# Designing a minibinder for cytokinin-O-glucosyltransferase 2

The target is cytokinin-O-glucosyltransferase 2 from flowering plants.

Target sequence: MAANGTGGRTKPKPHAVVIPYPLQGHVIPAAHLALRLAARGFTVTFVNTESVHQQAARALGVDRRGCDIFAGARGSEDVRYELVSDGFPLGFDRSLNHDQFMEGVLHVLPAHVEELLRRVVLDPASTCLVADTFFVWPATLARALGVPYVSFWTEPALIFALYYHMDLLADHGHFNCKGTTTTNYHTLIYISMHHA

Starting binder: MFILFIFDPDDDDDDDLIELMLESMKDIMQMIKVLFEAVMDEIKKSKDPEEIEKLLKIAASLAKEYEEVQIQYKINKKVYEEEN

Predicted starting complex, target first:
Amino acid sequence: MAANGTGGRTKPKPHAVVIPYPLQGHVIPAAHLALRLAARGFTVTFVNTESVHQQAARALGVDRRGCDIFAGARGSEDVRYELVSDGFPLGFDRSLNHDQFMEGVLHVLPAHVEELLRRVVLDPASTCLVADTFFVWPATLARALGVPYVSFWTEPALIFALYYHMDLLADHGHFNCKGTTTTNYHTLIYISMHHA
Amino acid sequence: MFILFIFDPDDDDDDDLIELMLESMKDIMQMIKVLFEAVMDEIKKSKDPEEIEKLLKIAASLAKEYEEVQIQYKINKKVYEEEN
């Protein structure tokens, strides 16, 4: 019996399409996730809106040269940065027009994302969609494309609060590992989510 | 910090997972409220202006995040209920 059954084929490189919610506090942690996935052998397509891209560049203190949020990592060639429209001009004030912005996130953005996905998802069997839990449409879109969907949630204010709270928790014996560990943060979040 | 919900494309029974996602939003809102109150208590105890300024920025971030999750929870709950 030859070892040339289905298990003998070269495994394609996995592809993750990472789509953060278009808010600054969601984009930055998602970019960190994208870099970690790339370091673990994924090809990553990172999808941002033009509006949040501009905000992220300003938040990083970039002057007239501009900054791709992956500029330092593009030499590795594993993260592909894609921009989509949210349906509004860059000058549109999304804070003052929050209801209009939310309608665009619900009804306009998914069409632009779907168009992008149909261009970049070349092999659904090796591709997953990693999208923010705030979105309501990725499960339907992933099912239509035949890819798994991983709902990803990060909490920026929680990160600041955990930093402040770690001294208090360490004093009460809740954190006993050397340095910061994901397990300790995970345990704290799980307890709060499931018992509060 | 990451919370992950994994949807199987071959499985149609994702209602329990959606409900867990919505309950997680409510739990996070409650946790943010508790943390905000703790930060405000620390501000009241502090005599260091630099510490107070840092704590006020944290409190403002917590309040903004609470509002963000609250708004999104209401939207997501309404959309998911209309689909089912």

Nothing here is measured; every structure and every effect on binding is predicted.

## The binder's strand, loop and helices

Is the F5N/D11G/A38E/I71D mutant going to bind worse than the starting design? Yes, it is predicted to, and it has no reliable pose. The binder's Phe5 lies against the target's Ser151, pairing backbones with it, while the other changed positions make little or no contact. Losing the aromatic ring may weaken the strand's packing, but the changes cannot be separated.

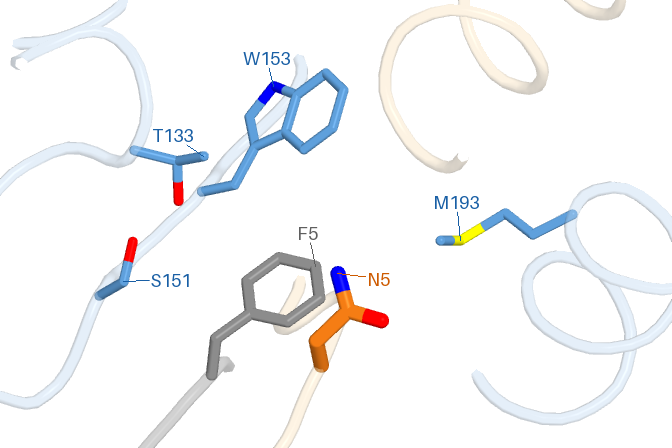
F5N on the earlier pose near target Thr133, Ser151 and Trp153, with the old side chain gray, the new one orange and target residues blue. These views use one predicted model apiece and draw its polar contacts as dashes; some don't hold up in repeat predictions, and the text doesn't count them.

Would you call E42Q/Q72M affinity-enhancing, affinity-reducing or neutral? Affinity-reducing, by prediction, again with an uncertain pose. The binder's Glu42 has no steady contact, but Gln72 hydrogen-bonds to the target's Tyr21 and the backbone of Phe134. Methionine cannot replace those bonds, which may matter in this setting.

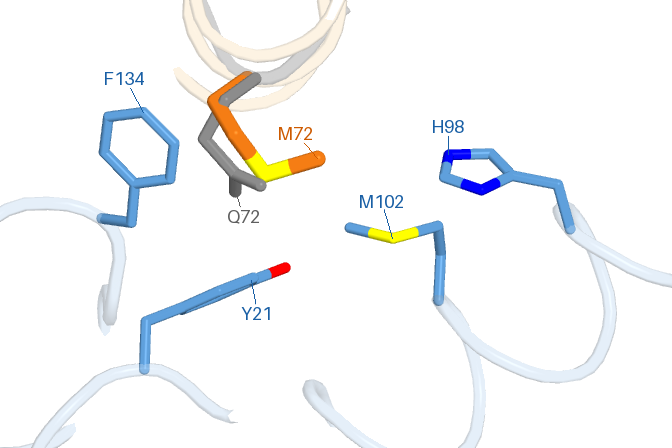
Q72M on the earlier pose, near target Tyr21, Met102 and Phe134.

Should I3L/D12H bind worse than the current lead, still the starting design? No, it should bind better, and it becomes the lead. Leu3 keeps the backbone bond and packing with the target's Trp153 and also reaches Leu162. In the loop, Asp12 only grazes the target's Arg143, whereas His12 bonds to it through the backbone. The pose shifts too, so the gain may reflect a better overall seating.

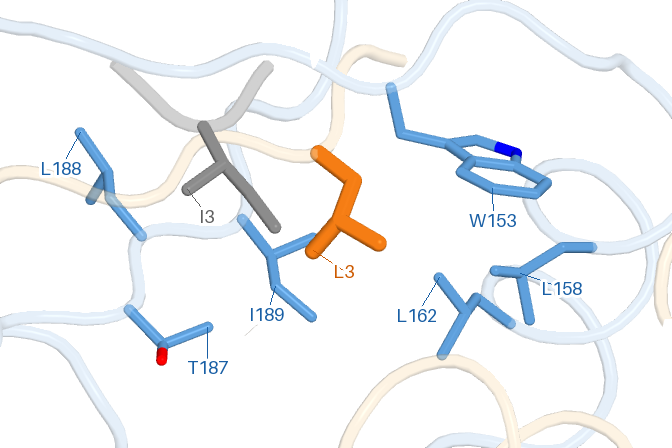
I3L near target Trp153, Leu162 and Ile189, with the old binder laid onto the new pose.

What does F7Y/D14E/V34D/L62M do to complex formation? It is predicted to disfavour it strongly, leaving no dependable pose. In the lead, Phe7 packs against the target's Tyr149 and Tyr185, Asp14 against Thr140 and Arg143, Val34 against Leu169, and Leu62 against Ala157 and Ala161. Putting aspartate beside a leucine is a plausible cost, though any of these changes could contribute.

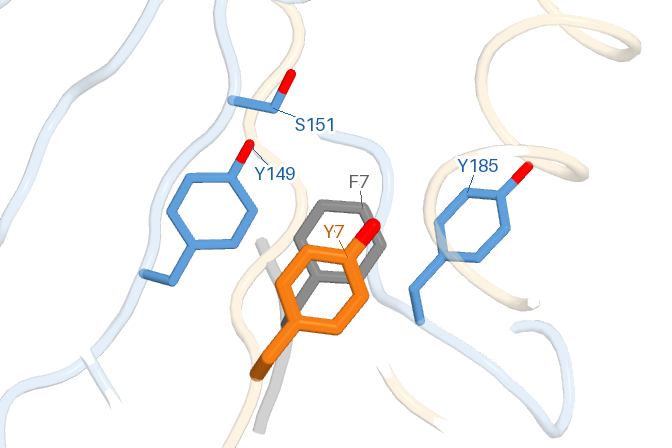
F7Y on the earlier pose, near target Tyr149, Ser151 and Tyr185.

## Around the target's Trp153 and Glu155

Does L3V/E65D/E68G/V69K undermine what the current lead does well? Yes, severely, according to the prediction, and no clear pose emerges. The binder's Leu3, Glu65 and Val69 all touch the target's Trp153, so that ring's neighbours become shorter or newly charged. Glycine at 68 removes a negative charge near the target's Glu155, but may also loosen the second helix.

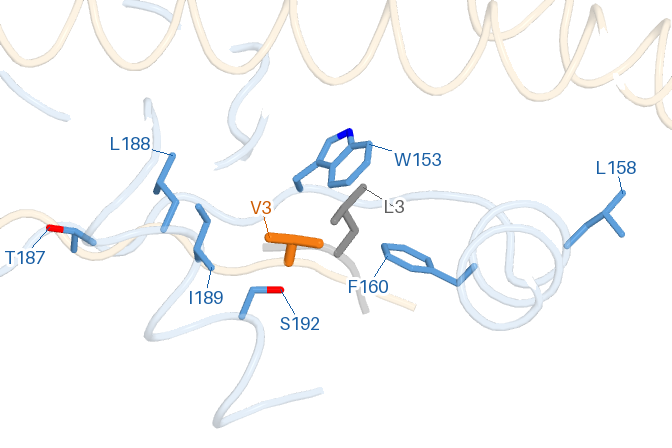
L3V near target Trp153, Leu158 and Ile189.

Would F2L/I28V be expected to raise or lower binding? Lower it sharply, most likely, with the binder's placement left in doubt. Phe2 rests on the target's Leu33, Arg36 and Tyr190, and Ile28, in the first helix, on Trp153. Both replacements are smaller and may leave gaps in this pose.

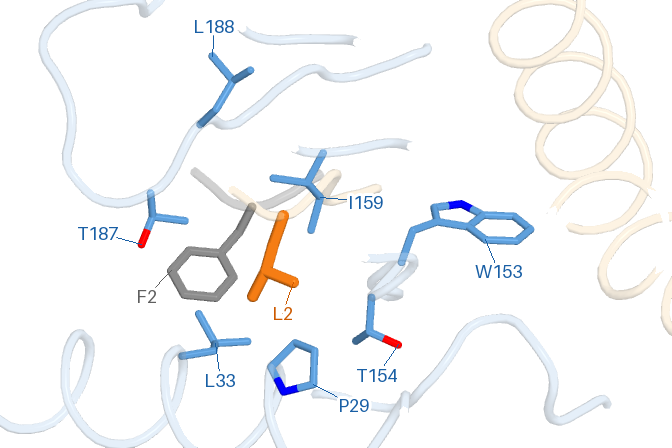
F2L near target Pro29, Leu33 and Thr154.

Is E65D/I75F going to bind worse than the current lead? Yes, in the prediction it does. Glu65 hydrogen-bonds to the backbone of the target's Ala157 and Leu158 and touches Trp153. The shorter Asp65 loses all this while keeping its negative charge near Glu155. Phe75 adds the target's Glu103 to the Met102 and Leu106 that isoleucine contacts, so position 65 looks the likelier liability.

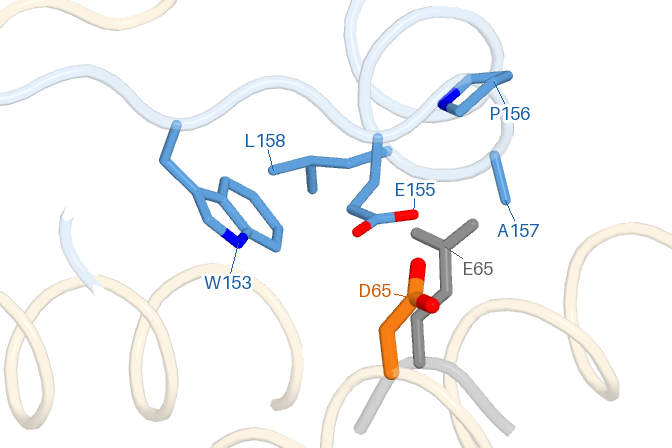
E65D near target Glu155, Ala157 and Leu158.

Does F2L/I6V enhance affinity, reduce it or leave it alone? It is predicted to reduce it greatly, and no pose can be trusted. The binder's Ile6 packs against the target's Val150 and Leu188 and pairs backbones with His186. Trimming it along with Phe2 may thin the strand's packing too much, although neither change is tested alone.

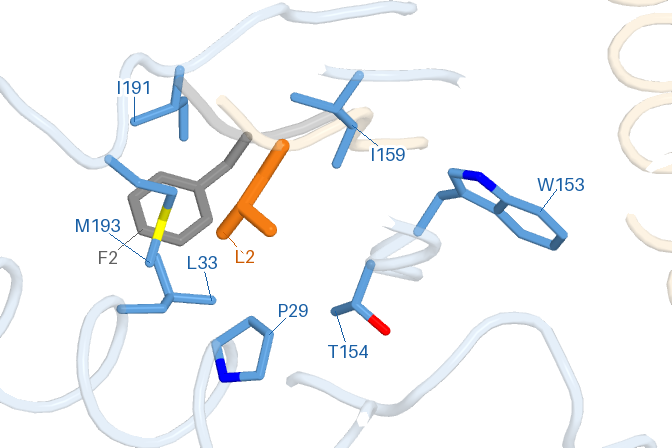
F2L near target Leu33, Thr154 and Ile191.

Should we expect weaker binding from L62T/E65R? Yes, much weaker, with no settled pose. Arginine might seem a natural partner for the target's Glu155, but it cannot accept backbone hydrogen bonds as Glu65 does. Threonine also offers the target's Ala157 and Ala161 less nonpolar surface than Leu62. Either loss could outweigh the friendlier charge.

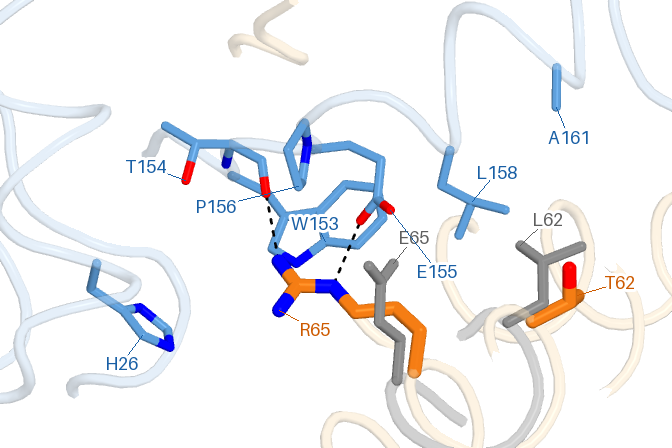
L62T and E65R near target Glu155, Leu158 and Ala161.

## The first helix and its neighbours

How does I18V/S24A affect complex formation? It is predicted to favour it, and this mutant becomes the lead. Val18, like isoleucine, merely brushes the target's Val136 and Thr140, now with Ala139 too. Ala24 sits on the target's Tyr185 as serine does. Elsewhere the binder's His12 gains a bond to the backbone of the target's Asn184. The contacts at the changed positions explain little, though alanine's preference for helices may help.

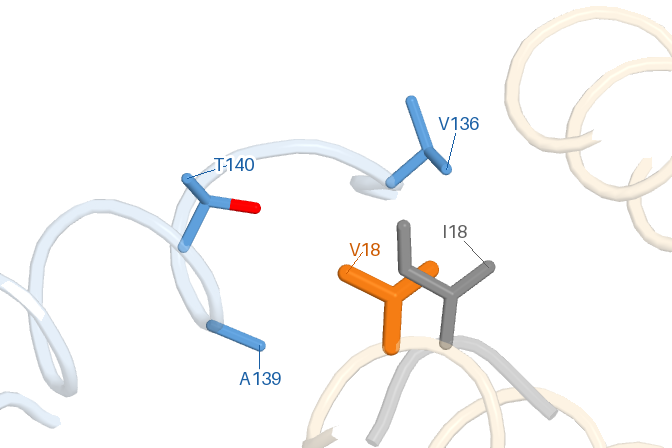
I18V near target Val136, Ala139 and Thr140.

Does F2L/M25Q/Q72V/I75F undermine the current lead? No, it is predicted to build on it, and it takes over. Where Met25 hardly reaches the target's Thr133, Gln25 hydrogen-bonds to the backbone of both Thr133 and Phe134. Val72 gives up glutamine's bond to Phe134 but still packs there. Phe75 spreads from the target's Leu106 onto Asp99, Met102 and Glu103. As the pose shifts, Leu2 trades phenylalanine's contacts for the target's Phe152.

F2L and I75F both appear in earlier losing mutants, so their effect seems to depend on their company. Gln25 may take over the bonding role of Gln72, something the Q72M mutant makes no change to supply.

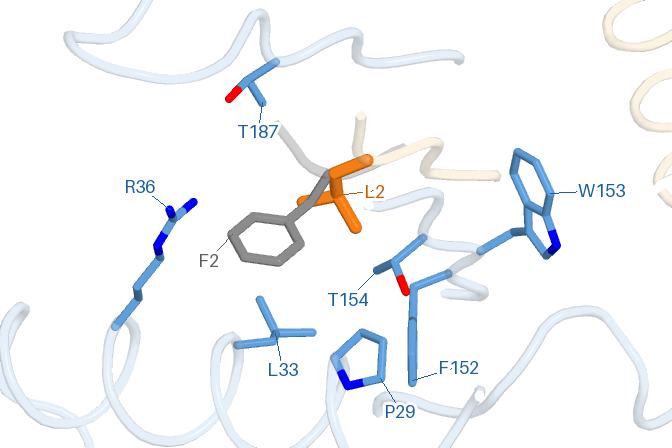
F2L near target Leu33, Arg36 and Phe152.

Would M31F/I32L be expected to raise or lower binding? Raise it, most likely, and it becomes the lead. Met31 touches the target's Trp153 and Leu169, whereas Phe31 lies against Trp153, Tyr163 and His172. Leu32 keeps isoleucine's contact with Trp153, and the binder's Met1 and Leu35 also reach Tyr163. A ring plausibly fills this aromatic patch better, though the pair shares the credit.

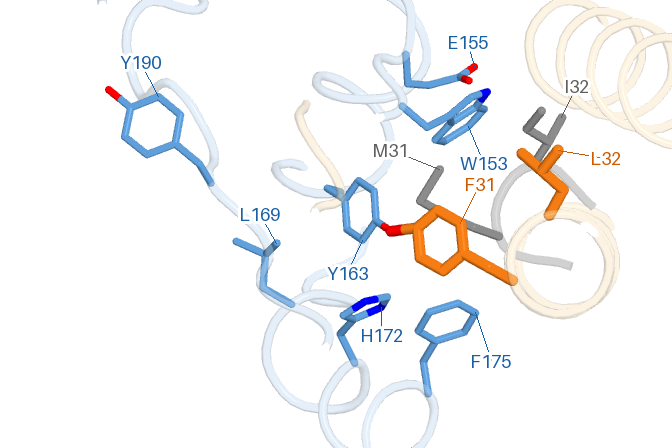
M31F and I32L near target Trp153, Tyr163 and His172.

## Along both helical faces

Is V69M/I71M going to bind worse than the current lead? Yes, far worse by prediction. Met69 stays on the target's Phe134, and Met71 adds His98 to the existing contact with Met102, so the local contacts do not explain the drop. Farther away, the binder's Met1 and Phe31 lose the target's Tyr163, hinting that the longer side chains disturb the wider fit.

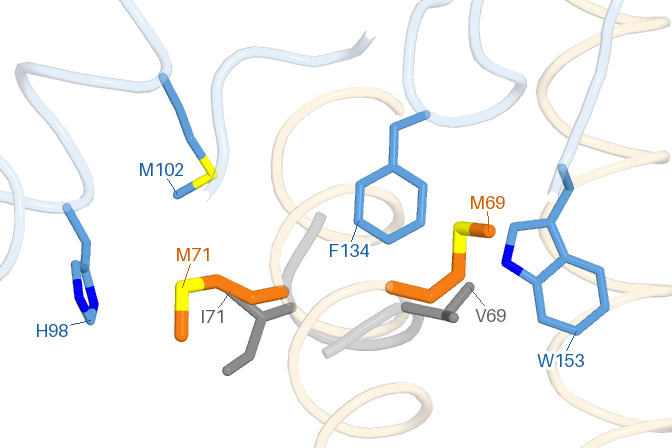
V69M and I71M near target His98, Met102 and Phe134.

Is D11K/M21E affinity-enhancing, affinity-reducing or neutral? About neutral in the prediction, so the lead stands. Position 11 has no steady contact with either charge. The binder's Glu21 keeps methionine's packing on the target's Thr133 and Val136 and adds hydrogen bonds to Tyr149 and Ser151. However, Gln25 loses its bond to the target's Phe134, and this, with the cost of stripping water from a carboxylate, may cancel the gain.

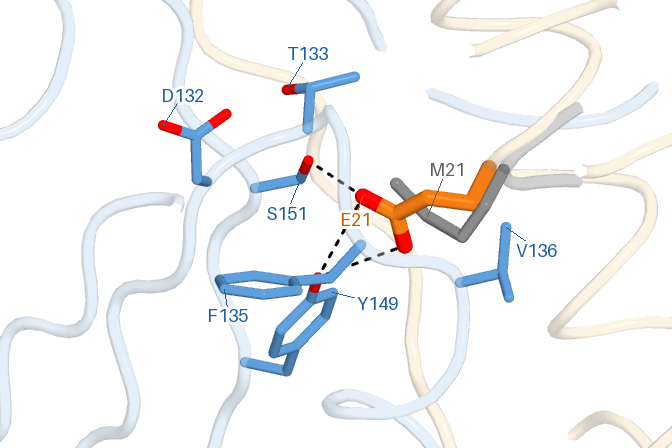
M21E near target Thr133, Tyr149 and Ser151.

Should L20Q/L62H bind worse than the current lead? Yes, it should bind much worse, and the lead stays. Gln20 retains leucine's contacts with the target's Asn184 and Tyr185 and adds a bond to the Asn184 backbone. His62 leaves the target's Ile159, where leucine packs, and bonds to Glu155 and Tyr163. The binder's Pro9 also loses the target's Arg143 and Tyr149. New hydrogen bonds apparently do not repay the lost nonpolar packing.

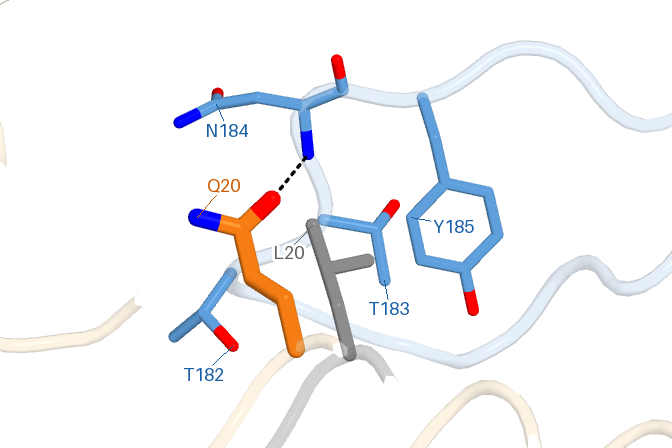
L20Q near target Thr183, Asn184 and Tyr185.

## The interface as a whole

The best design carries I3L/D12H, I18V/S24A, F2L/M25Q/Q72V/I75F and M31F/I32L. It is predicted to bind far better than the starting design, with a confidently modelled interface.

Final binder: MLLLFIFDPDDHDDDDLVELMLEAQKDIMQFLKVLFEAVMDEIKKSKDPEEIEKLLKIAASLAKEYEEVQIVYKFNKKVYEEEN

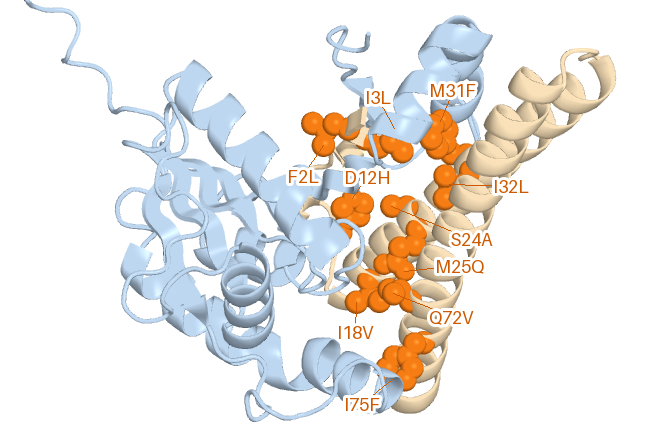
The final complex, with the target pale blue, the binder pale orange and side chains that differ from the start as orange spheres.

So what does this target want? The predictions favour a nonpolar strand at binder positions 1 to 6, pairing backbones with the target's Ser151, Trp153 and Glu155 on one side and His186, Leu188 and Tyr190 on the other. Just beyond it, Phe7 packs against target tyrosines and Asp14 forms a salt bridge with the target's Arg143.

In the first helix, they favour nonpolar side chains at 28, 31 and 32 around the target's Trp153, including a ring at 31, and a hydrogen-bond donor at 25 for the backbone of Thr133 and Phe134. In the second, they favour leucine at 62, compact valines at 69 and 72 against the target's Phe134, and, alongside its companion changes, phenylalanine at 75 over Met102 and Leu106.

They argue against shrinking several packed side chains near the strand or Trp153 without compensation, and against trading packed leucines for polar residues. Every mutant that replaces Leu62, Glu65, Val69 or Ile71 is predicted to bind worse, even though Glu65 sits near a like charge. Because changes always come in groups, these preferences are firmer for combinations than for any single residue.